# Refining a nanobody against a UPF0033 domain-containing protein

The target is a UPF0033 domain-containing protein from unclassified Candidatus Rokubacteria; the sequence shown may be one domain of it.

Target sequence: MDSPHQVLDCRDELCPGPVIKVAKTLKTLGLNQVLEVHATDPGVVPDMEALAKQTGQQILEVVQEPDRTRILIRRLR

Starting nanobody, numbered sequentially along the chain: QVQLQESGGGLVQAGGSLRLSCAASGSSLDDDDMGWYRQAPGKQREFVAISIWILAIDAGSVKGRFTISRDNAKNTVYLQMNSLEPEDTAVYYCNVDVDDIEYWGQGTQVTVSA

A model of the two together, with the target as the first chain:
């Protein structure tokens, strides 16, 4: 099971807030560590996809739940 | 401390282009977020673009037309604005966040005529 190394709460935040938090947090993770992001703004999913593409990270999972979206991102570099 | 100097604003016809510059002085900002916001008369200030880490993200309202870039050797962030529309008319502000302290420039006016 892939447990996240860290959970980051971005619920009720709009762009660019979640992008800023995720970028700062990913810089502190070690390689292959996983960040779990919690968000409510539907725009966060495409933002995280763009972030992962631009920074070379891997989105492991996007899980839609009734009250939030969970996005798991693995730091690759 | 940190000082921000914006330049490059002006009057342009719809469909034209402008390049804004924001030079920072007082410290190196390689790891800090730098960004552009804008405020039209009677409206709240709105996010335009941010450069953080190796990442560049722009707002949905300008996506595909504006490009943020950064020259860390010159401690400068740029905003290339293409396909300008009258609705882009606003004062454009540069900002930077250094150790959770936000610094703002005085703004540069961009006016897009029909």
């Amino acid at each position: 099971m892939d447990s996240p190394h860290q959970v980051l709460d971005c619920r009720d935040e709009l762009c660019p807030g979640p992008v800023i938090k995720v970028a700062k947090t990913l810089k502190t993770l070690g390689l292959n560590q996983v960040l779990e992001v919690h968000a409510t703004d539907p725009g966060v999913v495409p933002d995280m996809e763009a972030l992962a593409k631009q920074t070379g990270q891997q989105i492991l999972e996007v899980v839609q739940e009734p009250d939030r979206t969970r996005i798991l991102i693995r730091r690759l570099r | 401390q940190v000082q921000l100097q914006e330049s490059g604003g002006g009057l342009v016809q719809a469909g034209g282009s402008l390049r804004l510059s924001c030079a920072a002085s007082g410290s190196s900002l390689d790891d800090d977020d730098m960004g552009w916001y804008r405020q039209a008369p009677g409206k709240q200030r709105e996010f335009v673009a941010i450069s953080i880490w190796i990442l560049a993200i722009d707002a949905g309202s300008v996506k595909g037309r504006f490009t943020i870039s950064r020259d860390n050797a010159k401690n400068t962030v740029y905003l290339q604005m293409n396909s300008l529309e009258p609705e882009d008319t606003a004062v454009y502000y540069c900002n930077v966040d250094v150790d959770d302290i936000e610094y703002w420039g005085q703004g540069t006016q961009v006016t897009v005529s029909a």

Every structure described here is modelled, and whether a mutation raises, lowers or preserves binding is likewise a computed judgement, not a measurement.

## CDR1 beside Lys27

The first step makes a single mutation in CDR1 of the binder, D31S. The predicted verdict is an equivalent binder, so the starting design remains the best design so far. Asp31 sits at the margin of the interface, making only slight contact with the target's Lys27, and Ser31 does much the same. Elsewhere, the binder's Asp97 gains a salt bridge with the target's Lys24. Serine gives up a negative charge next to a lysine, but the original contact is so slight that there is probably little to lose.

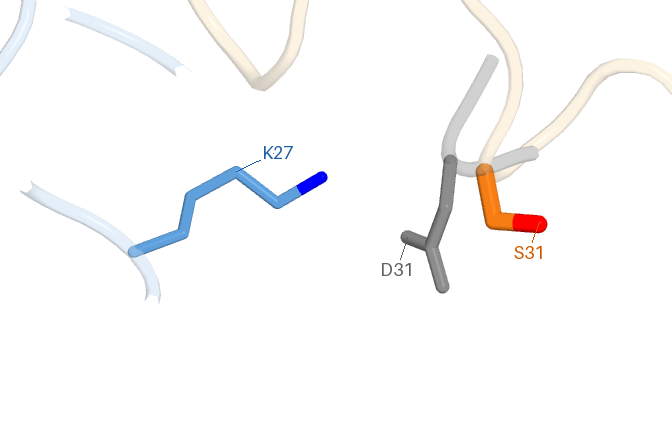
Close-up of D31S beside the target's Lys27, with the old side chain in gray, the new one in orange and the target in blue. Dashes in these pictures mark polar contacts in a single prediction; some don't hold up in repeat predictions, and the text doesn't count them.

## CDR2 along the target's helices

The second step moves to CDR2 with L55V. The predicted change in binding is an increase, and the variant becomes the best design so far. Leu55 lies against the target's Leu51, Gln54 and Thr55, whereas the shorter Val55 keeps only the contact with Leu51. The side chain stays hydrophobic against a hydrophobic neighbour, but fewer contacts do not account for a gain, and the model offers no clear reason for it.

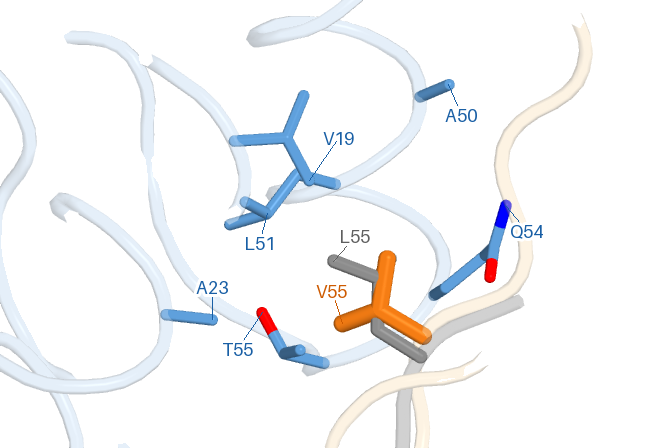
Close-up of L55V, with the target's Val19, Ala23, Ala50, Leu51, Gln54 and Thr55.

The third step combines two CDR2 mutations, W53L and I57L. Once they are introduced, the interaction between binder and target is predicted to weaken, and the best design so far is kept. Before the change, Trp53 rests on the target's Lys27 and Thr55, and Ile57 on its Val19. Neither leucine can be placed with confidence in the model, so the contacts give no explanation, and this pair alone cannot say which mutation matters.

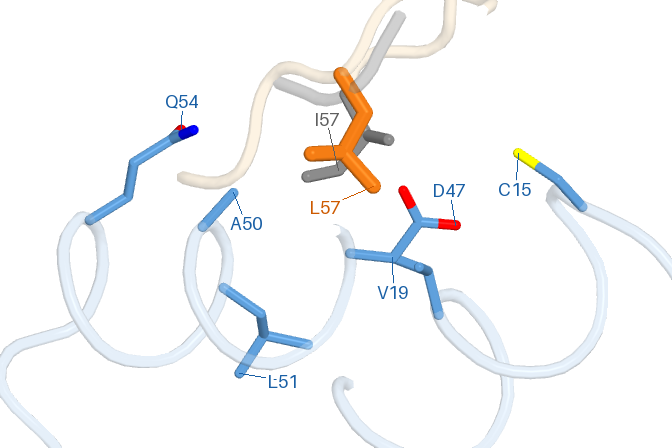
Close-up of I57L, with the target's Cys15, Val19, Asp47, Ala50, Leu51 and Gln54.

The fourth step again carries W53L, now paired with A56T. Predicted binding goes down, and the pair is not carried forward. Trp53 has the same contacts with Lys27 and Thr55 as before, while Ala56 forms a hydrogen bond to the target's Gln54 through its backbone. In the variant, the positions of both new side chains are uncertain, so it is unclear whether that hydrogen bond survives.

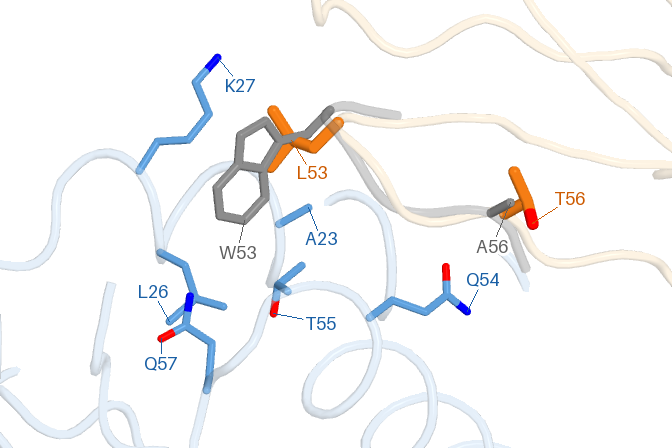
Close-up of W53L and A56T, with the target's Ala23, Leu26, Lys27, Gln54, Thr55 and Gln57.

The fifth step tests W53L on its own. The prediction is an impaired binder, and Trp53 stays. Leu53 once more lacks a reliable modelled position, so its contacts cannot be compared with those of the tryptophan. What the step does show is that W53L is sufficient for a predicted loss in this background. The two preceding losses therefore need no contribution from I57L or A56T, though neither partner is cleared.

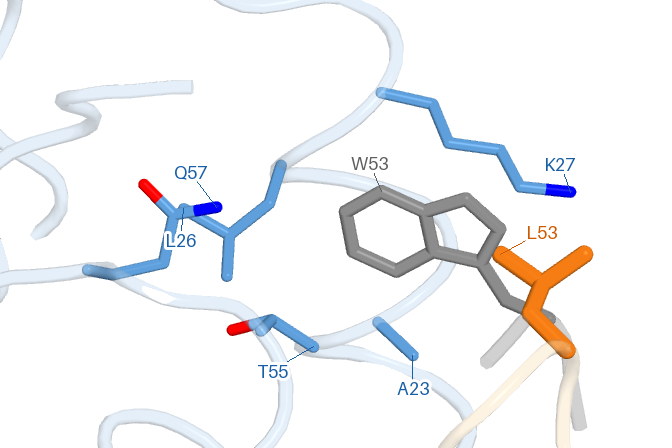
Close-up of W53L, with the target's Ala23, Leu26, Lys27, Thr55 and Gln57.

The sixth step changes the start of CDR2 with I50M. The predicted change in binding is a decrease, and Ile50 is retained. Ile50 touches the target's Pro16 and Ile20, but Met50 touches only Ile20, and the whole binder shifts in the model. Phe47 loses Cys15 and Trp53 loses Thr55. In exchange, Asp31 makes a backbone hydrogen bond to Lys27, while Asp33 contacts Lys24 and forms a salt bridge with Lys27. These new polar contacts probably do not repay the lost hydrophobic ones.

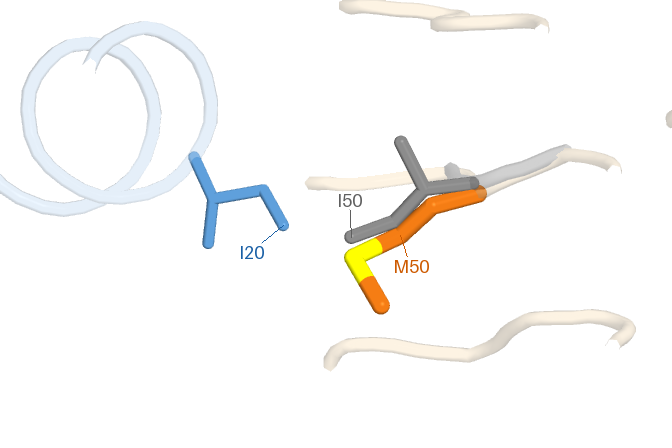
Close-up of I50M beside the target's Ile20, with the old binder laid onto the new pose.

The seventh step joins I52F and W53R in CDR2 to D100K in CDR3. Once all three are in place, the interaction is predicted to weaken by a large margin, and none is kept. Ile52 covers the target's Ile20, Ala23 and Lys24, Trp53 meets Lys27 and Thr55, and Asp100 lies at the edge of Lys24. No replacement has a dependable modelled position. Two of them bring positive charge to a surface rich in lysine, where repulsion is a likely problem, but the share of each mutation remains unknown.

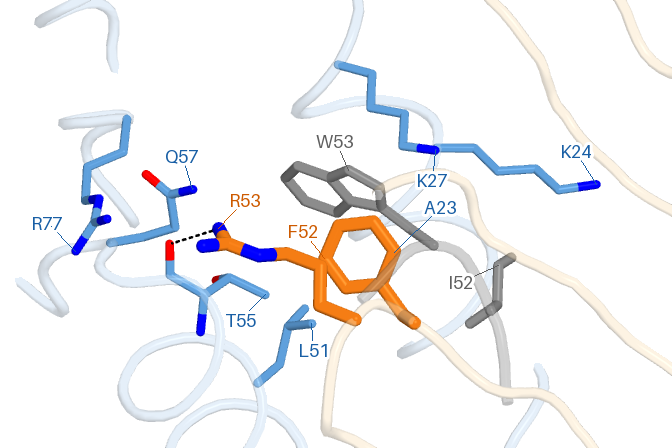
Close-up of I52F and W53R, with the target's Ala23, Lys24, Lys27, Leu51, Thr55, Gln57 and Arg77.

## CDR1 and the far end of CDR3

The eighth step combines S28I and D31E in CDR1 with E102Q in CDR3. Predicted binding goes up, and all three mutations enter the best design so far. Residues 28 and 102 have no steady contact with the target before or after. Asp31 has none beforehand either, but Glu31 forms a salt bridge with Lys27, and Asp33 now reaches Ile20. The longer acidic side chain probably finds its opposite charge more easily, yet the three mutations are not separated, so the gain cannot be credited to D31E alone.

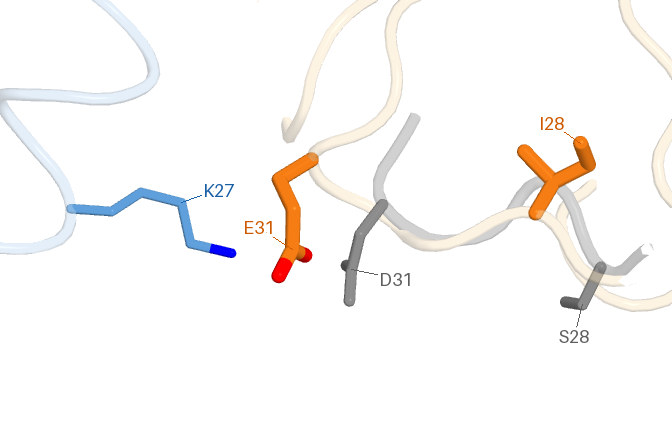
Close-up of D31E and S28I near the target's Lys27, with the old binder laid onto the new pose.

## The hydrophobic stretch of CDR2

The ninth step isolates I57L. The modelled verdict is an impaired binder, and Ile57 remains. Both the isoleucine and the leucine lie against the target's Val19 and Asp47, and Glu31 even adds contact with Lys27. The listed contacts therefore do not explain the loss. The two side chains are equal in size and differ in where they branch, so shape may matter here.

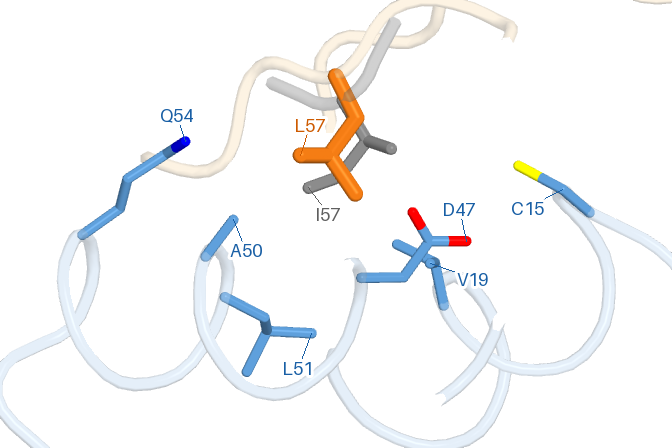
Close-up of I57L, with the target's Cys15, Val19, Asp47, Ala50, Leu51 and Gln54.

The tenth step trims the middle of CDR2 with I52A. The predicted change in binding is a decrease, and the mutation is dropped. Ile52 spans Ile20, Ala23 and Lys24 on the target, while Ala52 has no steady contact. Trp53 picks up Ala23 and Asp100 forms a salt bridge with Lys24, but Glu31 loses its salt bridge with Lys27 and Asp33 its contact with Ile20. Alanine is probably too small to fill the isoleucine's place.

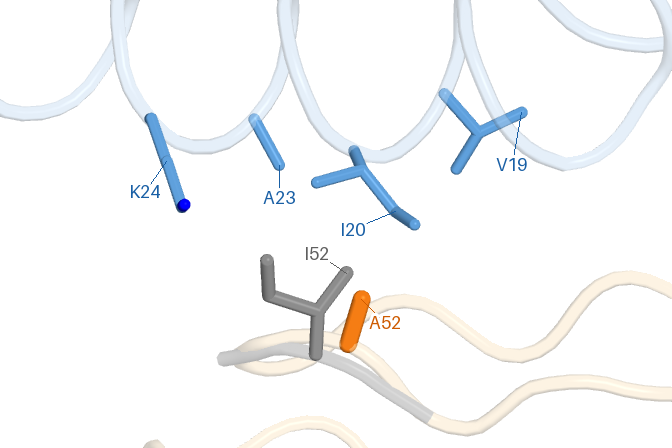
Close-up of I52A, with the target's Val19, Ile20, Ala23 and Lys24.

The eleventh step brings together D33G in CDR1 with V55L and I57V in CDR2. With these introduced, the interaction is predicted to weaken, and the best design so far is unchanged. Gly33 loses the contact with Ile20, and Val57 keeps Val19 but gives up Asp47. Leu55 reaches Val19 and Gln54 as well as Leu51. Ile50 also loses Pro16, while Asp97 and Asp100 both gain salt bridges with Lys24. Lost hydrophobic contact probably contributes, but the three mutations cannot be told apart.

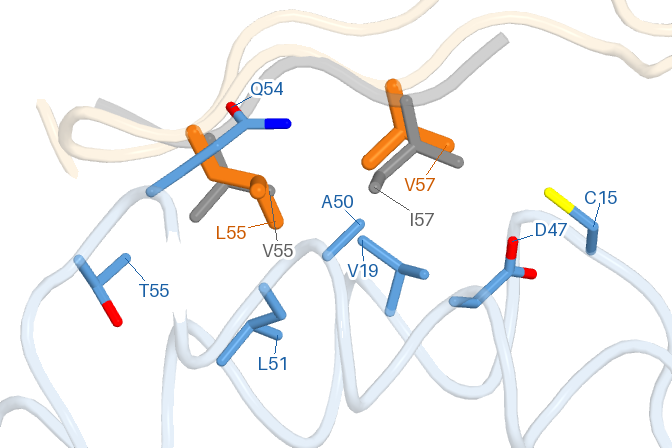
Close-up of V55L and I57V, with the target's Cys15, Val19, Asp47, Ala50, Leu51, Gln54 and Thr55.

The twelfth step pairs I54G with A56T. Predicted binding goes down, and neither mutation is adopted. Ile54 rests against the target's Thr55, whereas Gly54 only grazes Gln54. The backbone hydrogen bond from residue 56 to Gln54 is present with either side chain. Glu31 gains contact with Lys27, and Trp53 with Ala23 and Leu26. Glycine has no side chain with which to cover Thr55, a plausible source of the loss.

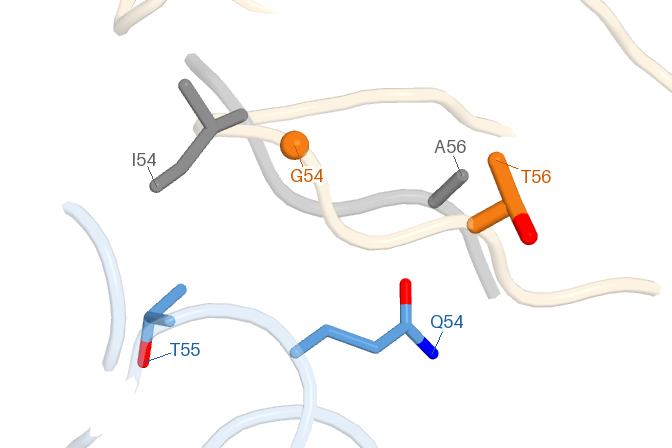
Close-up of A56T and I54G, with the target's Gln54 and Thr55.

The thirteenth step takes A56T alone. It is predicted to give an equivalent binder, and Ala56 stays for now. The hydrogen bond to Gln54 persists, as might be expected of a bond made by the binder's backbone. This result also clarifies the previous step: with A56T neutral by itself in the same background, the loss there points to I54G.

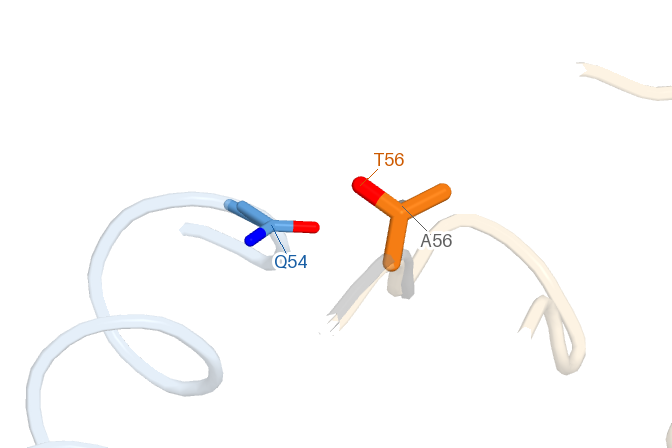
Close-up of A56T beside the target's Gln54.

The fourteenth step places a polar residue at position 55 with V55N. The predicted change in binding is none, and Val55 is kept. Val55 contacts Leu51, while Asn55 has only a marginal contact with the target's Arg77. The binder also adopts a different pose, so the two side chains are not being compared in the same surroundings, and the contacts do not explain why binding should hold level.

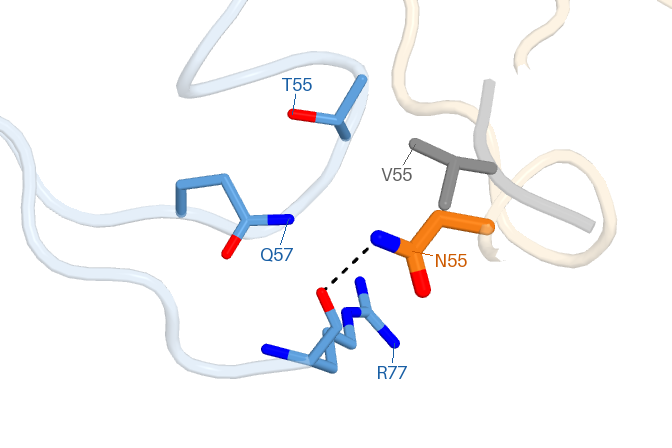
Close-up of V55N, with the target's Thr55, Gln57 and Arg77 and the old binder laid onto the new pose.

The fifteenth step returns to position 52 with I52H. Once it is introduced, the interaction is predicted to weaken, and Ile52 stays. His52 still touches Ile20 and Lys24 and adds a hydrogen bond to Lys27, but it loses Ala23, and Glu31 loses its salt bridge with Lys27. A polar ring is probably a poorer match than isoleucine for this largely hydrophobic patch.

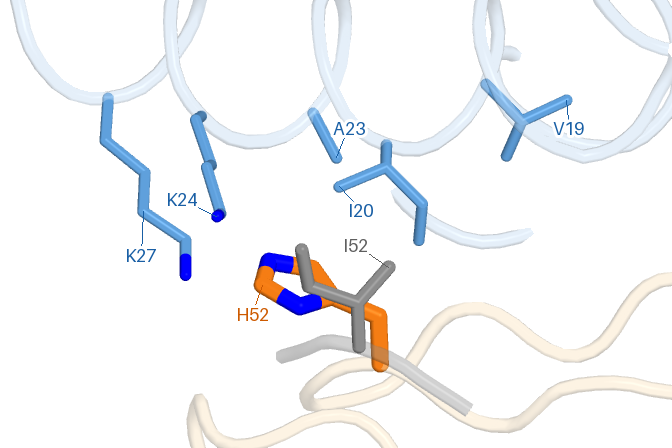
Close-up of I52H, with the target's Val19, Ile20, Ala23, Lys24 and Lys27.

## Position 33 of CDR1

The sixteenth step lengthens an acidic side chain with D33E. Predicted binding stays put, and Asp33 is retained. Glu33 keeps the contact with Ile20 and adds a salt bridge with Lys24. At the same time, Glu31 loses its salt bridge with Lys27, and Ile52 its contact with Ile20. The gain and the losses may roughly cancel.

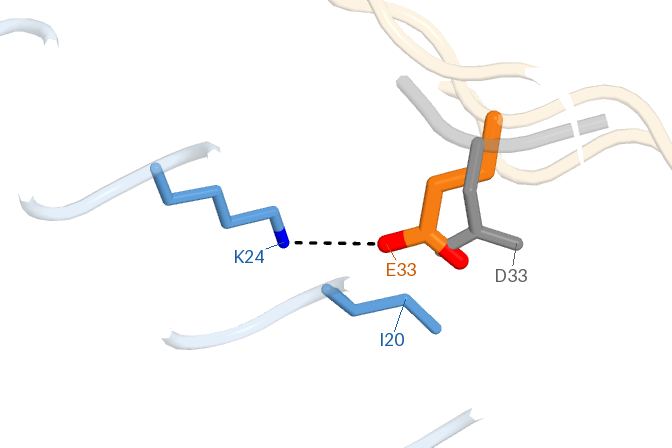
Close-up of D33E, with the target's Ile20 and Lys24.

The seventeenth step removes the charge at the same position with D33A. The prediction is an improved binder, and Ala33 joins the best design so far. Both Asp33 and Ala33 lie against Ile20, so the contact itself is unchanged. Its character is not: a small nonpolar side chain probably suits isoleucine better than a charged one.

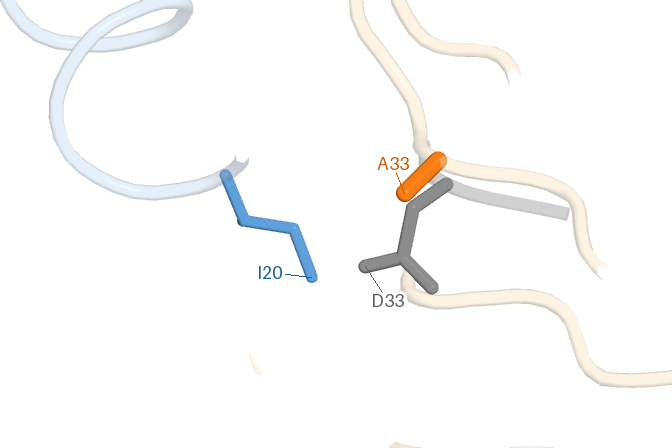
Close-up of D33A beside the target's Ile20.

## Positions 53 and 56 together

The eighteenth step makes W53L and A56T in the current background, which now carries Ile28, Glu31, Ala33 and Gln102. The predicted change in binding is an increase, and both mutations are carried forward. Trp53 here contacts only Thr55, whereas Leu53 settles on Ala23 and Lys27. Thr56 preserves the backbone hydrogen bond to Gln54. The same pair is predicted to weaken binding in the fourth step, so the effect appears to depend on the surrounding residues. Neither mutation is tested alone in this background.

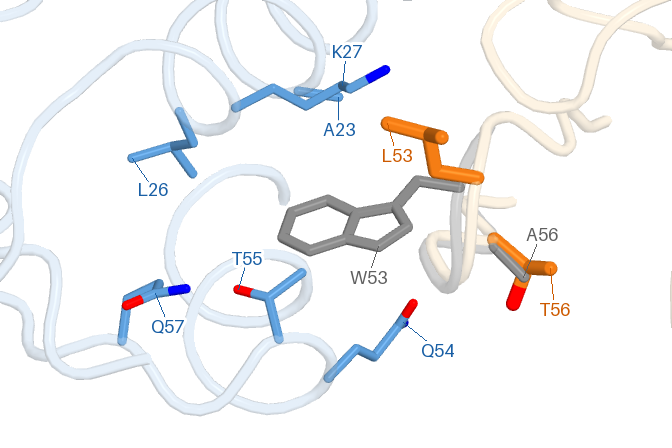
Close-up of W53L and A56T, with the target's Ala23, Leu26, Lys27, Gln54, Thr55 and Gln57.

The overall best design is therefore the product of the eighteenth step, predicted to be a far better binder than the starting nanobody. It carries S28I, D31E, D33A, W53L, L55V, A56T and E102Q.

Final nanobody: QVQLQESGGGLVQAGGSLRLSCAASGSILDEDAMGWYRQAPGKQREFVAISILIVTIDAGSVKGRFTISRDNAKNTVYLQMNSLEPEDTAVYYCNVDVDDIQYWGQGTQVTVSA

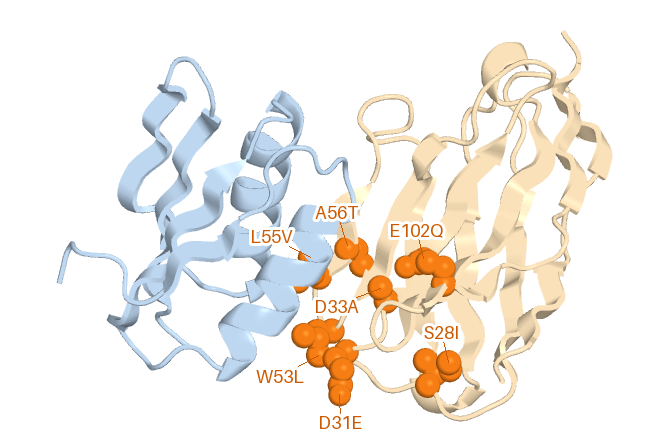
The whole final complex, with the target in pale blue, the binder in pale orange and the side chains that differ from the start as orange spheres.

## What this target wants from a binder

The predictions favor a hydrophobic CDR2 laid along the target's helices. Position 52 is the clearest case: isoleucine covers Ile20, Ala23 and Lys24, and both alanine and histidine are predicted to be worse. Isoleucine is also favored over methionine at position 50, near Pro16 and Ile20, and over leucine at position 57, near Val19 and Asp47. At position 54, the evidence for isoleucine against Thr55 is less direct, resting on a glycine variant paired with a nearly neutral partner.

Other positions are more forgiving. Valine is favored over leucine at position 55, yet asparagine is predicted to match it in a different pose. Position 56 accepts alanine or threonine while its backbone bonds to Gln54. At position 53, the preference between tryptophan and leucine changes with the background, so a residue rejected early merits another test later.

In CDR1, a small nonpolar residue is favored at position 33 against Ile20; alanine is predicted to improve on aspartate, while glutamate only equals it. Glutamate at position 31 can pair with Lys27, although its benefit is never isolated. Added positive charge near Lys24 and Lys27 is best avoided, a caution that rests on one combined variant. Phe47 and Tyr37, which lie against the Cys15 and Pro16 region in the final model, are never mutated, so their importance remains an open question.